# Tuning an antibody Fv against ParE

The target is the plasmid stabilization system protein ParE from Bacteroidota: MAKEIIWTKRAISKFERIATYLEDHWSFNTAREFAIRTHQIIEIISEHPEIGTLEHAQNNIRGFKLTKHNRLFYRVSQKQIIILNLFDNRRNPSNKSF

The starting Fv, numbered sequentially along each chain: VH: EVQLVESGGGLVQPKGSLKLSCAASGFTFSYEFMNWVRQAPGKGLEWVARISVLPGDIVTYYADSVKDRFTISRDDSQSMLYLQMNNLKTEDTAMYYCVRDSKYYWGQGTSVTVSS VL: DIQMTQSPASLSASVGETVTITCRASGNIEGFFAWFQQKQGKSPQLLVYNANSLKDGVPSRFSGSGSGTQYSLKINSLQPEDFGSYYCQHRLETPWTFGGGTKLEIK

A model of the two together, with the target as the first chain:
């Protein structure tokens, strides 16, 4: 059974920034492909939370590589998947916090 | 070419309602983030509302001055952005612009006057 | 909320002069920042996005710079079509506030 997907304010903001960057500096199609890819992965995570790499065992935080340049971080709870952050290694390499 | 055309403005009494529309053309409207920005006569620009498209969801944002009174929405099948404005106040009097988030394309604006 | 303090509020200059308009943010906005031009009776138009990226079709005499909390728009060799109002905006997080504007008038 799929868990409920919850986005943090930080994760929403990060997605918006990546999508806007891709559209402004690359193309609409690149931005759309990123959105579609992210949606597909989040759907899989909602049903199979274990596919992400365990990044922090105590807080049950996992990471998943979305693209060459982006990682998705999420927390698994009993009923929910909490999307914590999308990391872009081109723009904020020091932004490793969840 | 990117075009954004606002409509639905007009004269309305305080506590009244209006629904603004923005017709988009020249680009694929789906997946685009959209905003409403307003400008009171002789004043600066004020961001009003934004609608963002997330994977599998949408998120809306509002300025504190309009929260709980205004509702931003979209119809991707018709390439339309909307702003439902309820319980209008005289301080809502402004030119209202539809703005595409990417590259910040602006419409021509539609005028709203709230006066008794 | 992050506030934008734009200066000067008005500026008179002659064709051919170089002018600079500044915006200061009340907190670090990480370059998520844009400049707009508005001519009287018209809607605003983007000049610069992401602090220093010039929109296609904007003359190279316009340039944006800055980081952190301080940002500037420089206009080299003013032309008659450059007169109007200028606004900055940050886009780090809601609310996405604008500066108070700068009215640039011909001397």
């Amino acid at each position: 059974m799929a868990k409920e997907i919850i986005w943090t304010k930080r994760a929403i903001s990060k997605f918006e920034r990546i999508a806007t960057y891709l559209e402004d500096h690359w193309s609409f199609n690149t931005a759309r492909e990123f959105a579609i890819r992210t949606h597909q992965i989040i759907e899989i995570i909602s049903e199979h939370p274990e596919i992400g790499t365990l990044e922090h065992a105590q807080n049950n935080i996992r990471g998943f590589k979305l693209t060459k340049h982006n990682r998705l971080f999420y927390r698994v709870s009993q009923k929910q998947i909490i999307i914590l952050n999308l990391f872009d290694n081109r723009r904020n390499p020091s932004n490793k916090s969840f | 070419e990117v075009q954004l055309v606002e409509s639905g403005g007009g004269l309305v009494q305080p506590k009244g309602s209006l629904k603004l529309s923005c017709a988009a053309s020249g680009f694929t409207f789906s997946y685009e983030f959209m905003n409403w920005v307003r400008q009171a006569p002789g004043k600066g620009l004020e961001w009003v509302a934004r609608i963002s498209v997330l994977p599998g969801d949408i998120v809306t944002y509002y300025a504190d001055s309009v929260k709980d009174r205004f509702t931003i929405s979209r119809d991707d099948s018709q390439s339309m952005l909307y702003l439902q404005m309820n319980n209008l106040k005289t301080e809502d009097t402004a030119m209202y612009y539809c703005v595409r988030d990417s590259k910040y394309y602006w419409g021509q604006g539609t005028s709203v006057t709230v006066s008794s | 909320d992050i506030q934008m303090t734009q200066s000067p509020a008005s500026l008179s200059a002659s064709v051919g002069e170089t002018v600079t308009i500044t915006c200061r943010a009340s907190g670090n906005i990480e370059g998520f920042f844009a400049w707009f031009q508005q001519k009287q009776g018209k809607s605003p138009q983007l000049l610069v996005y992401n602090a220093n990226s010039l929109k296609d079709g904007v003359p190279s005499r316009f340039s944006g710079s800055g980081s952190g909390t301080q940002y500037s728009l420089k206009i080299n060799s003013l032309q008659p079509e450059d007169f109007g109002s200028y606004y900055c905006q940050h886009r780090l997080e809601t609310p996405w506030t604008f500066g108070g504007g700068t009215k640039l008038e011909i001397k």

All structures and binding effects here are computed, not measured.

## CDR-H2 and its neighbours

Problem: VH L54 packs against target W7, I12 and F15, VL E30 grazes target R17 and R91, and VL N50 hydrogen-bonds to target H25. What do VH L54F, VL E30Q and VL N50L do together?

Solution: The candidate is far inferior by the score, so the start remains the parent sequence. No reliable pose emerges to separate the three effects.

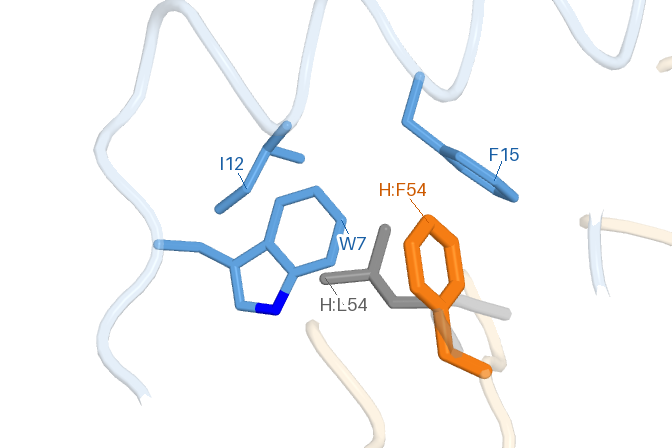
VH L54F overlaid on the parent pose near W7, I12 and F15, with the old side chain gray, the new one orange and target residues blue. Each close-up shows one of several predicted models, with close polar atoms joined by dashes; a bond that most other predictions lack is treated as absent in the text.

Problem: VH G56 only brushes target H39. How does G56S fare?

Solution: It is predicted to weaken binding greatly. The model cannot place this candidate with confidence, and the old contact does not explain why.

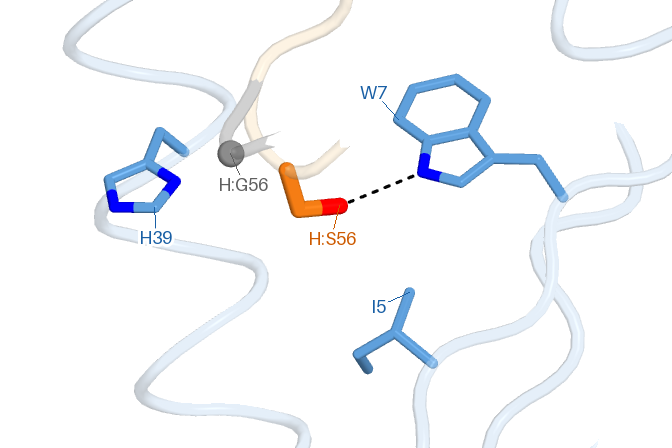
VH G56S near target I5, W7 and H39.

Problem: VH E32 rests on target F28, close to the like-charged target E23. What happens when VH E32P joins VH L54N and VL N50T, at the sites touching target W7, I12, F15 and H25?

Solution: The result is far inferior by the score. VH P32 still meets target F28, and VL T50 touches target D24 and H25 without the hydrogen bond. VH N54 keeps only target F15, suggesting that a polar amide covers this hydrophobic patch poorly, though the other substitutions may contribute.

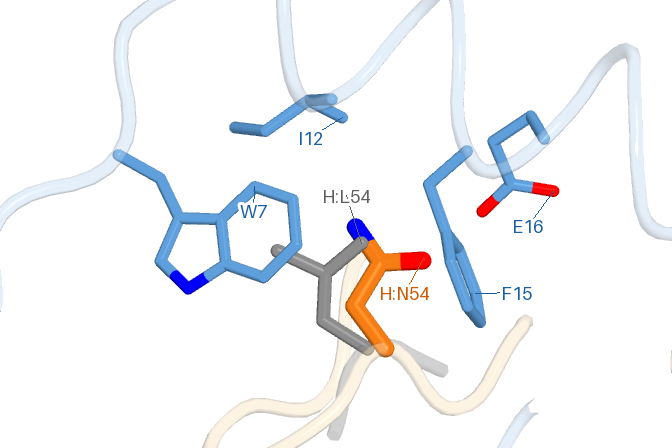
VH L54N beside target W7, I12, F15 and E16.

## The central helix and its flanks

Problem: VH K103, in CDR-H3, packs on target D24 and shares two backbone-involving hydrogen bonds with it. What does K103G do?

Solution: Predicted binding weakens sharply. Glycine keeps one bond but loses the other and the packing, while VH V59 leaves target I12. Added loop flexibility may be part of the cost.

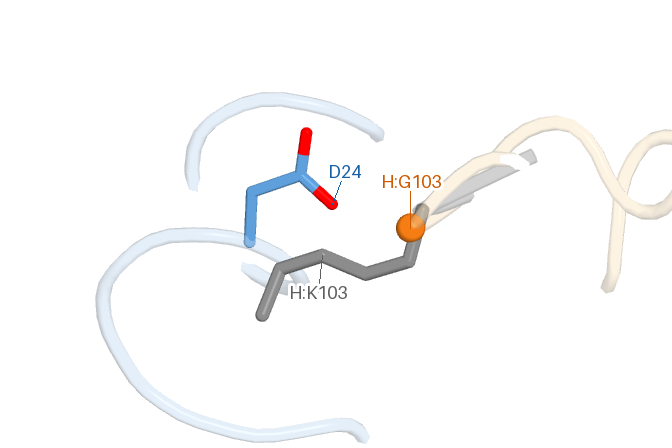
VH K103G next to target D24.

Problem: VH F33 lies against target F15, E16 and A19, VH S52 hydrogen-bonds to target E16, and VL S53 skims target H25. What comes of VH F33D, VH S52H and VL S53Y?

Solution: By the score, this candidate is far inferior, and it has no dependable pose. An aspartate facing target E16 could be repelled, but that is only an inference.

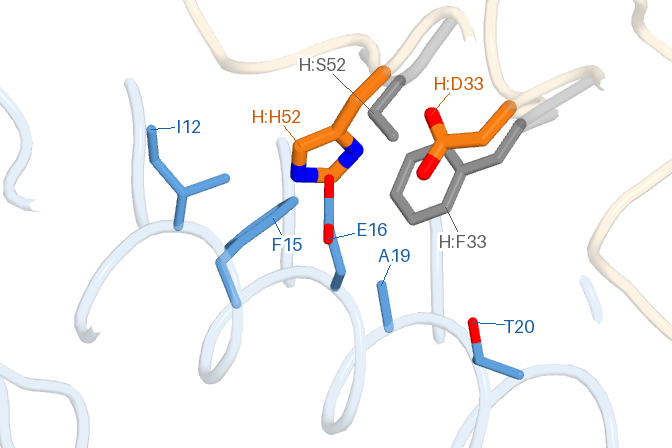
VH F33D and S52H overlaid on the parent pose near target F15, E16 and A19.

Problem: VH F33I and K103G alter the contacts with target F15, E16, A19 and D24, while VL N52K changes a residue with no stable contact. How does the trio perform?

Solution: It is predicted to weaken binding substantially. VH I33 reaches only target E16, and VH G103 hardly meets target D24. Since K103G is costly alone, the isoleucine's share is unclear.

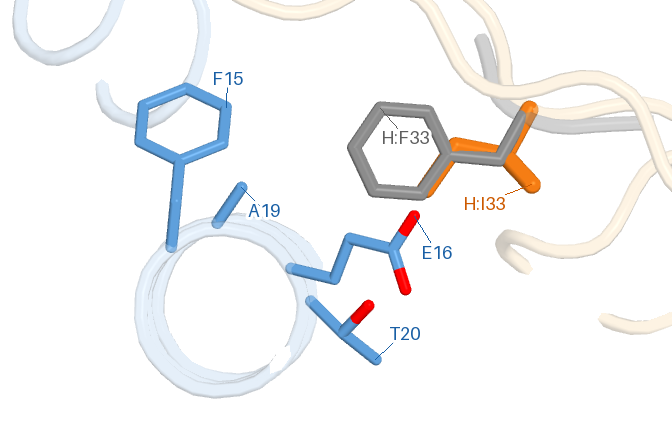
VH F33I facing target F15, E16, A19 and T20.

Problem: VH T28 touches target F28, VH S52 bonds to target E16, and VH K103 to target D24. What follows from VH T28D, S52I and K103G?

Solution: The candidate is far inferior by the score, with no trustworthy pose. Isoleucine lacks serine's hydroxyl for that bond, but K103G again confounds the reading.

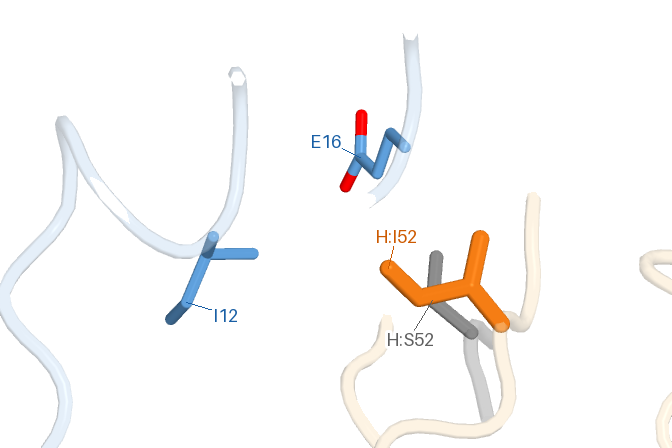
VH S52I near target I12 and E16.

## CDR-L1 and the CDR-H2 tip

Problem: VL F32 packs against target R17 and R91. What does F32Y change?

Solution: It is predicted to strengthen binding and enters the parent sequence. Tyrosine touches the same two arginines, so the contacts offer no clear explanation, though its hydroxyl may suit these polar surroundings.

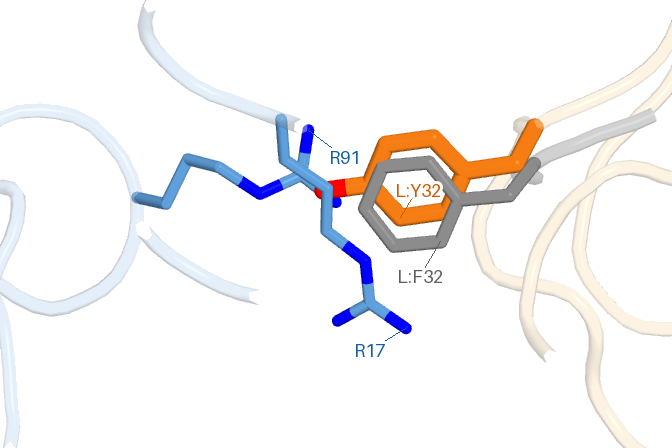
VL F32Y with target R17 and R91.

Problem: VH G56 skims target H39, while VH D57 and Y104 have no lasting target contacts. What about VH G56T, D57I and Y104H?

Solution: This candidate is superior by the score, and all three substitutions carry forward. VH T56 and the VH P55 backbone hydrogen-bond to target W7, while VH I57 packs on target W7 and I12. VH H104 stays off the target. Better coverage of the hydrophobic patch probably helps, although no substitution is isolated. Position 56 evidently need not be glycine here, and the gain comes despite VH S102 and K103 losing contacts with target D24.

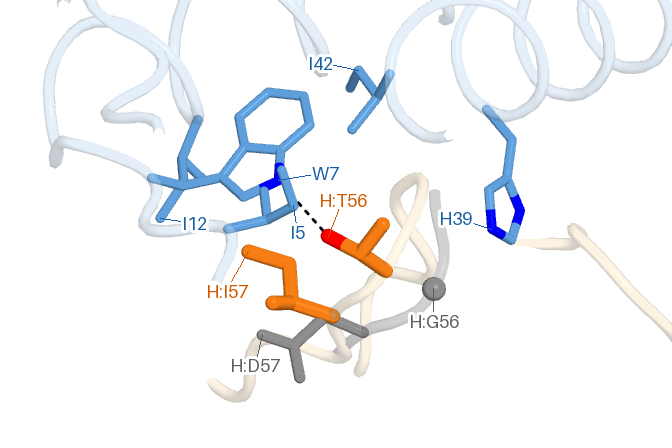
VH G56T and D57I near target W7, I12, H39 and I42.

Problem: In the current parent sequence, VL Y32 packs on and hydrogen-bonds to target R91. How does Y32K compare?

Solution: It is predicted to weaken binding by a wide margin. Lysine puts a positive charge beside target R91, and VL L92 loses target R17. Repulsion and the missing ring are both likely costs.

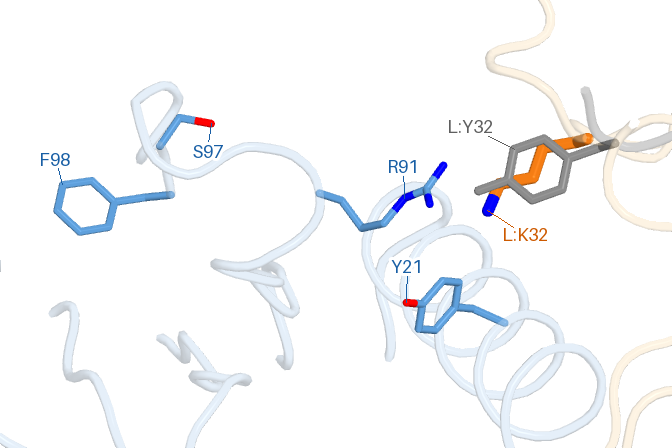
VL Y32K near target Y21, R91 and F98.

## CDR-H1 and the surrounding loops

Problem: VH Y31 packs on target R32, A35 and I36, VH F33 on target E16 and A19, and VH S52 bonds to target E16. What results from VH Y31L, F33L and S52G?

Solution: The candidate is far inferior by the score and yields no convincing pose. Removing two rings and a hydroxyl may strip away too much contact at once.

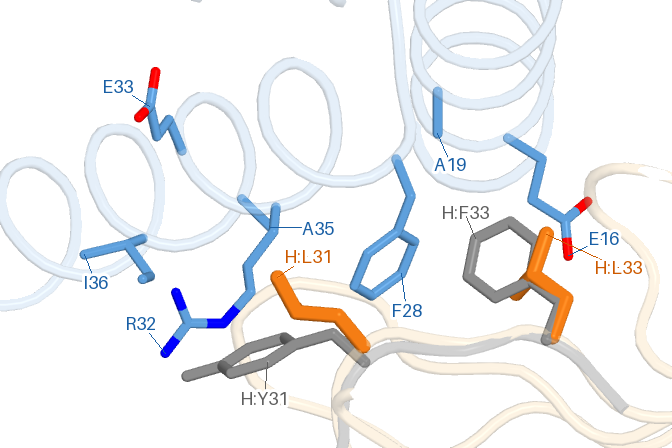
VH Y31L and F33L overlaid on the parent pose near target E16, A19, R32, A35 and I36.

Problem: VH V53 grazes target F15, VH P55 nestles among target W7, F15, T38 and H39, and VH Y31 covers target R32, A35 and I36. How do VH Y31N, V53T and P55K fare?

Solution: Predicted binding is much weaker, and the pose is unresolved. Polar replacements plausibly fit these largely nonpolar contacts badly, and losing proline may reshape the loop.

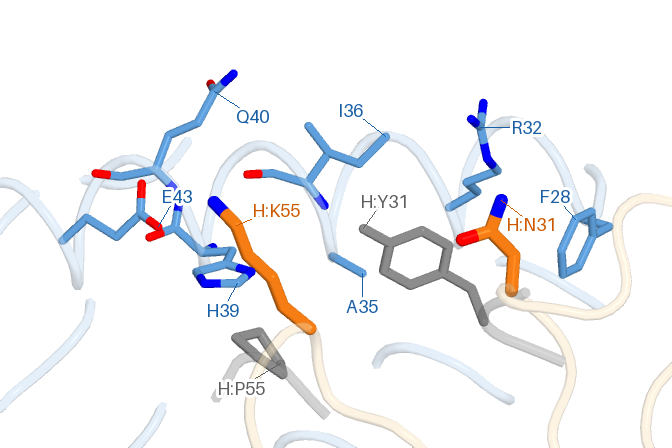
VH P55K and Y31N overlaid on the parent pose near target R32, A35, I36 and H39.

Problem: VH F33 touches target E16 and A19, VL Y32 bonds to target R91, and VL E93 forms a salt bridge with target R17. What is the effect of VH F33R, VL Y32F and VL E93D?

Solution: The combination is superior by the score and becomes the parent sequence. VH R33 forms salt bridges with target E16 and E23, hydrogen-bonds to target T20 and the E16 backbone, and packs on target A19 and T20. The restored VL F32 rests on target R17 and T20, while VL D93 keeps the salt bridge and adds a hydrogen bond to target S13. Arginine's match to the acidic helix face is a likely contributor, but credit is shared.

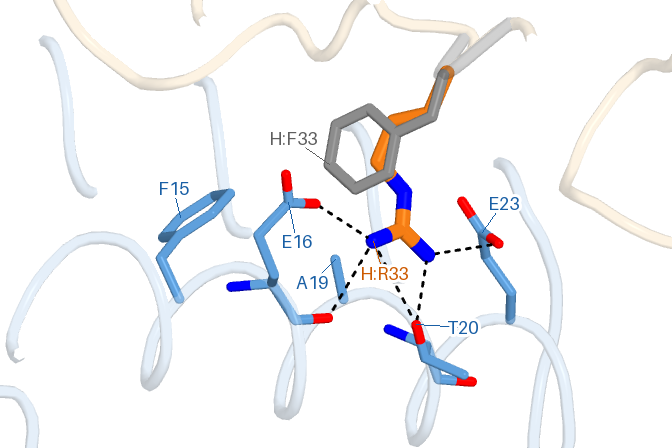
VH F33R among target E16, A19, T20 and E23.

Problem: VH L54 still packs on target W7, I12 and F15. What does L54F do on its own?

Solution: It is predicted to weaken binding, so leucine stays. The ring trades target W7 for E16, and VH T56 loses its packing on target H39 and I42. The extra bulk seems to displace the loop.

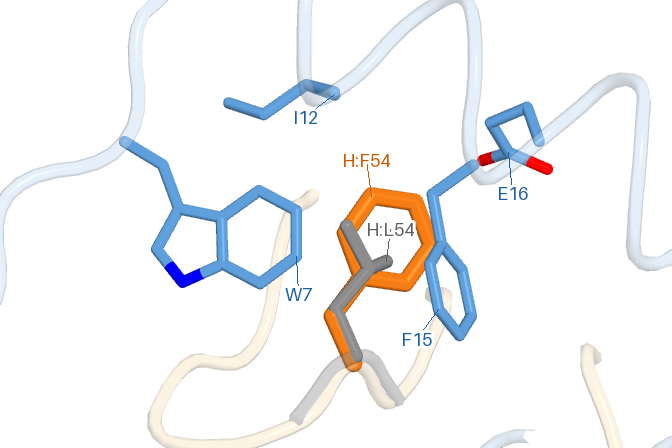
VH L54F beside target W7, I12, F15 and E16.

Problem: VH P55 contacts target W7, F15, A35, T38 and H39, VL E30 forms salt bridges with target R17 and R91, and VL F32 packs on target R17 and T20. What about VH P55L, VL E30D and VL F32W?

Solution: This candidate is far inferior by the score, without a credible pose. A looser loop, a shorter acid or a larger ring could each be responsible.

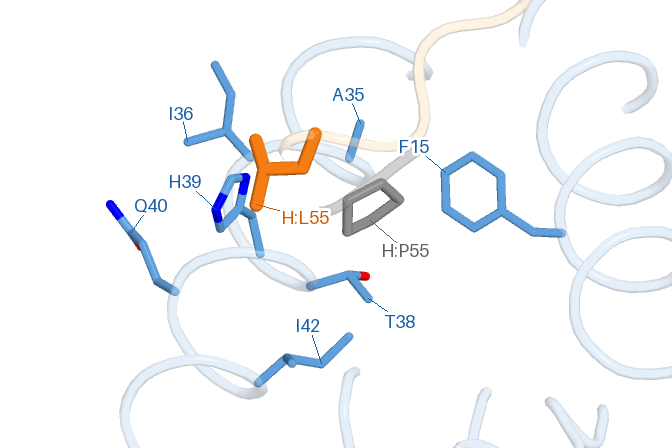
VH P55L overlaid on the parent pose near target F15, A35, T38 and H39.

## What ParE asks of a binder

The best design carries VH F33R, G56T, D57I and Y104H with VL E93D. It is far superior to the start by the score, with a confidently predicted interface: VH: EVQLVESGGGLVQPKGSLKLSCAASGFTFSYERMNWVRQAPGKGLEWVARISVLPTIIVTYYADSVKDRFTISRDDSQSMLYLQMNNLKTEDTAMYYCVRDSKHYWGQGTSVTVSS VL: DIQMTQSPASLSASVGETVTITCRASGNIEGFFAWFQQKQGKSPQLLVYNANSLKDGVPSRFSGSGSGTQYSLKINSLQPEDFGSYYCQHRLDTPWTFGGGTKLEIK

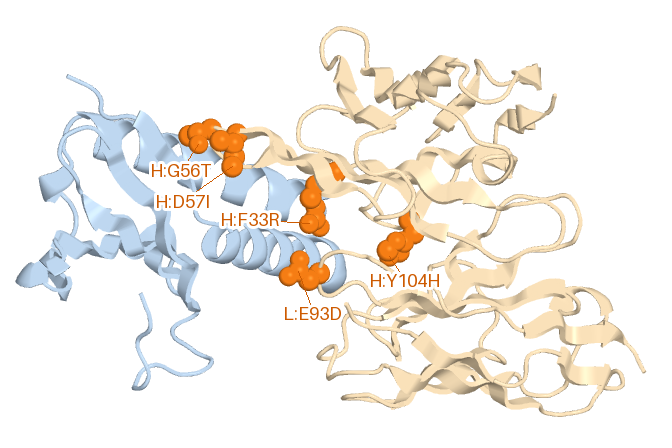
The final complex, with the target pale blue, the binder pale orange and side chains that differ from the start as orange spheres.

The predictions favor aliphatic residues over target W7, I12 and F15, supplied by VH L54, P55, I57 and V59, with VH T56 hydrogen-bonding to target W7. The aromatic VH Y31 covers target F28, R32, A35 and I36.

Elsewhere they favor complementary charge. VH R33 spans target E16 and E23, supported at E16 by VH R50 and the hydroxyls of VH S52 and Y61. The acidic VL E30 and D93 meet target R17, with VL E30 also reaching R91. Phenylalanine or tyrosine suits VL 32, and VL N50 bonds to target H25.

As single substitutions, the predictions disfavor lysine at VL 32, phenylalanine at VH 54, glycine at VH 103 and serine at VH 56. Replacing VH Y31, S52 or P55 also scores poorly every time, though only alongside other substitutions, so keeping them is a precaution.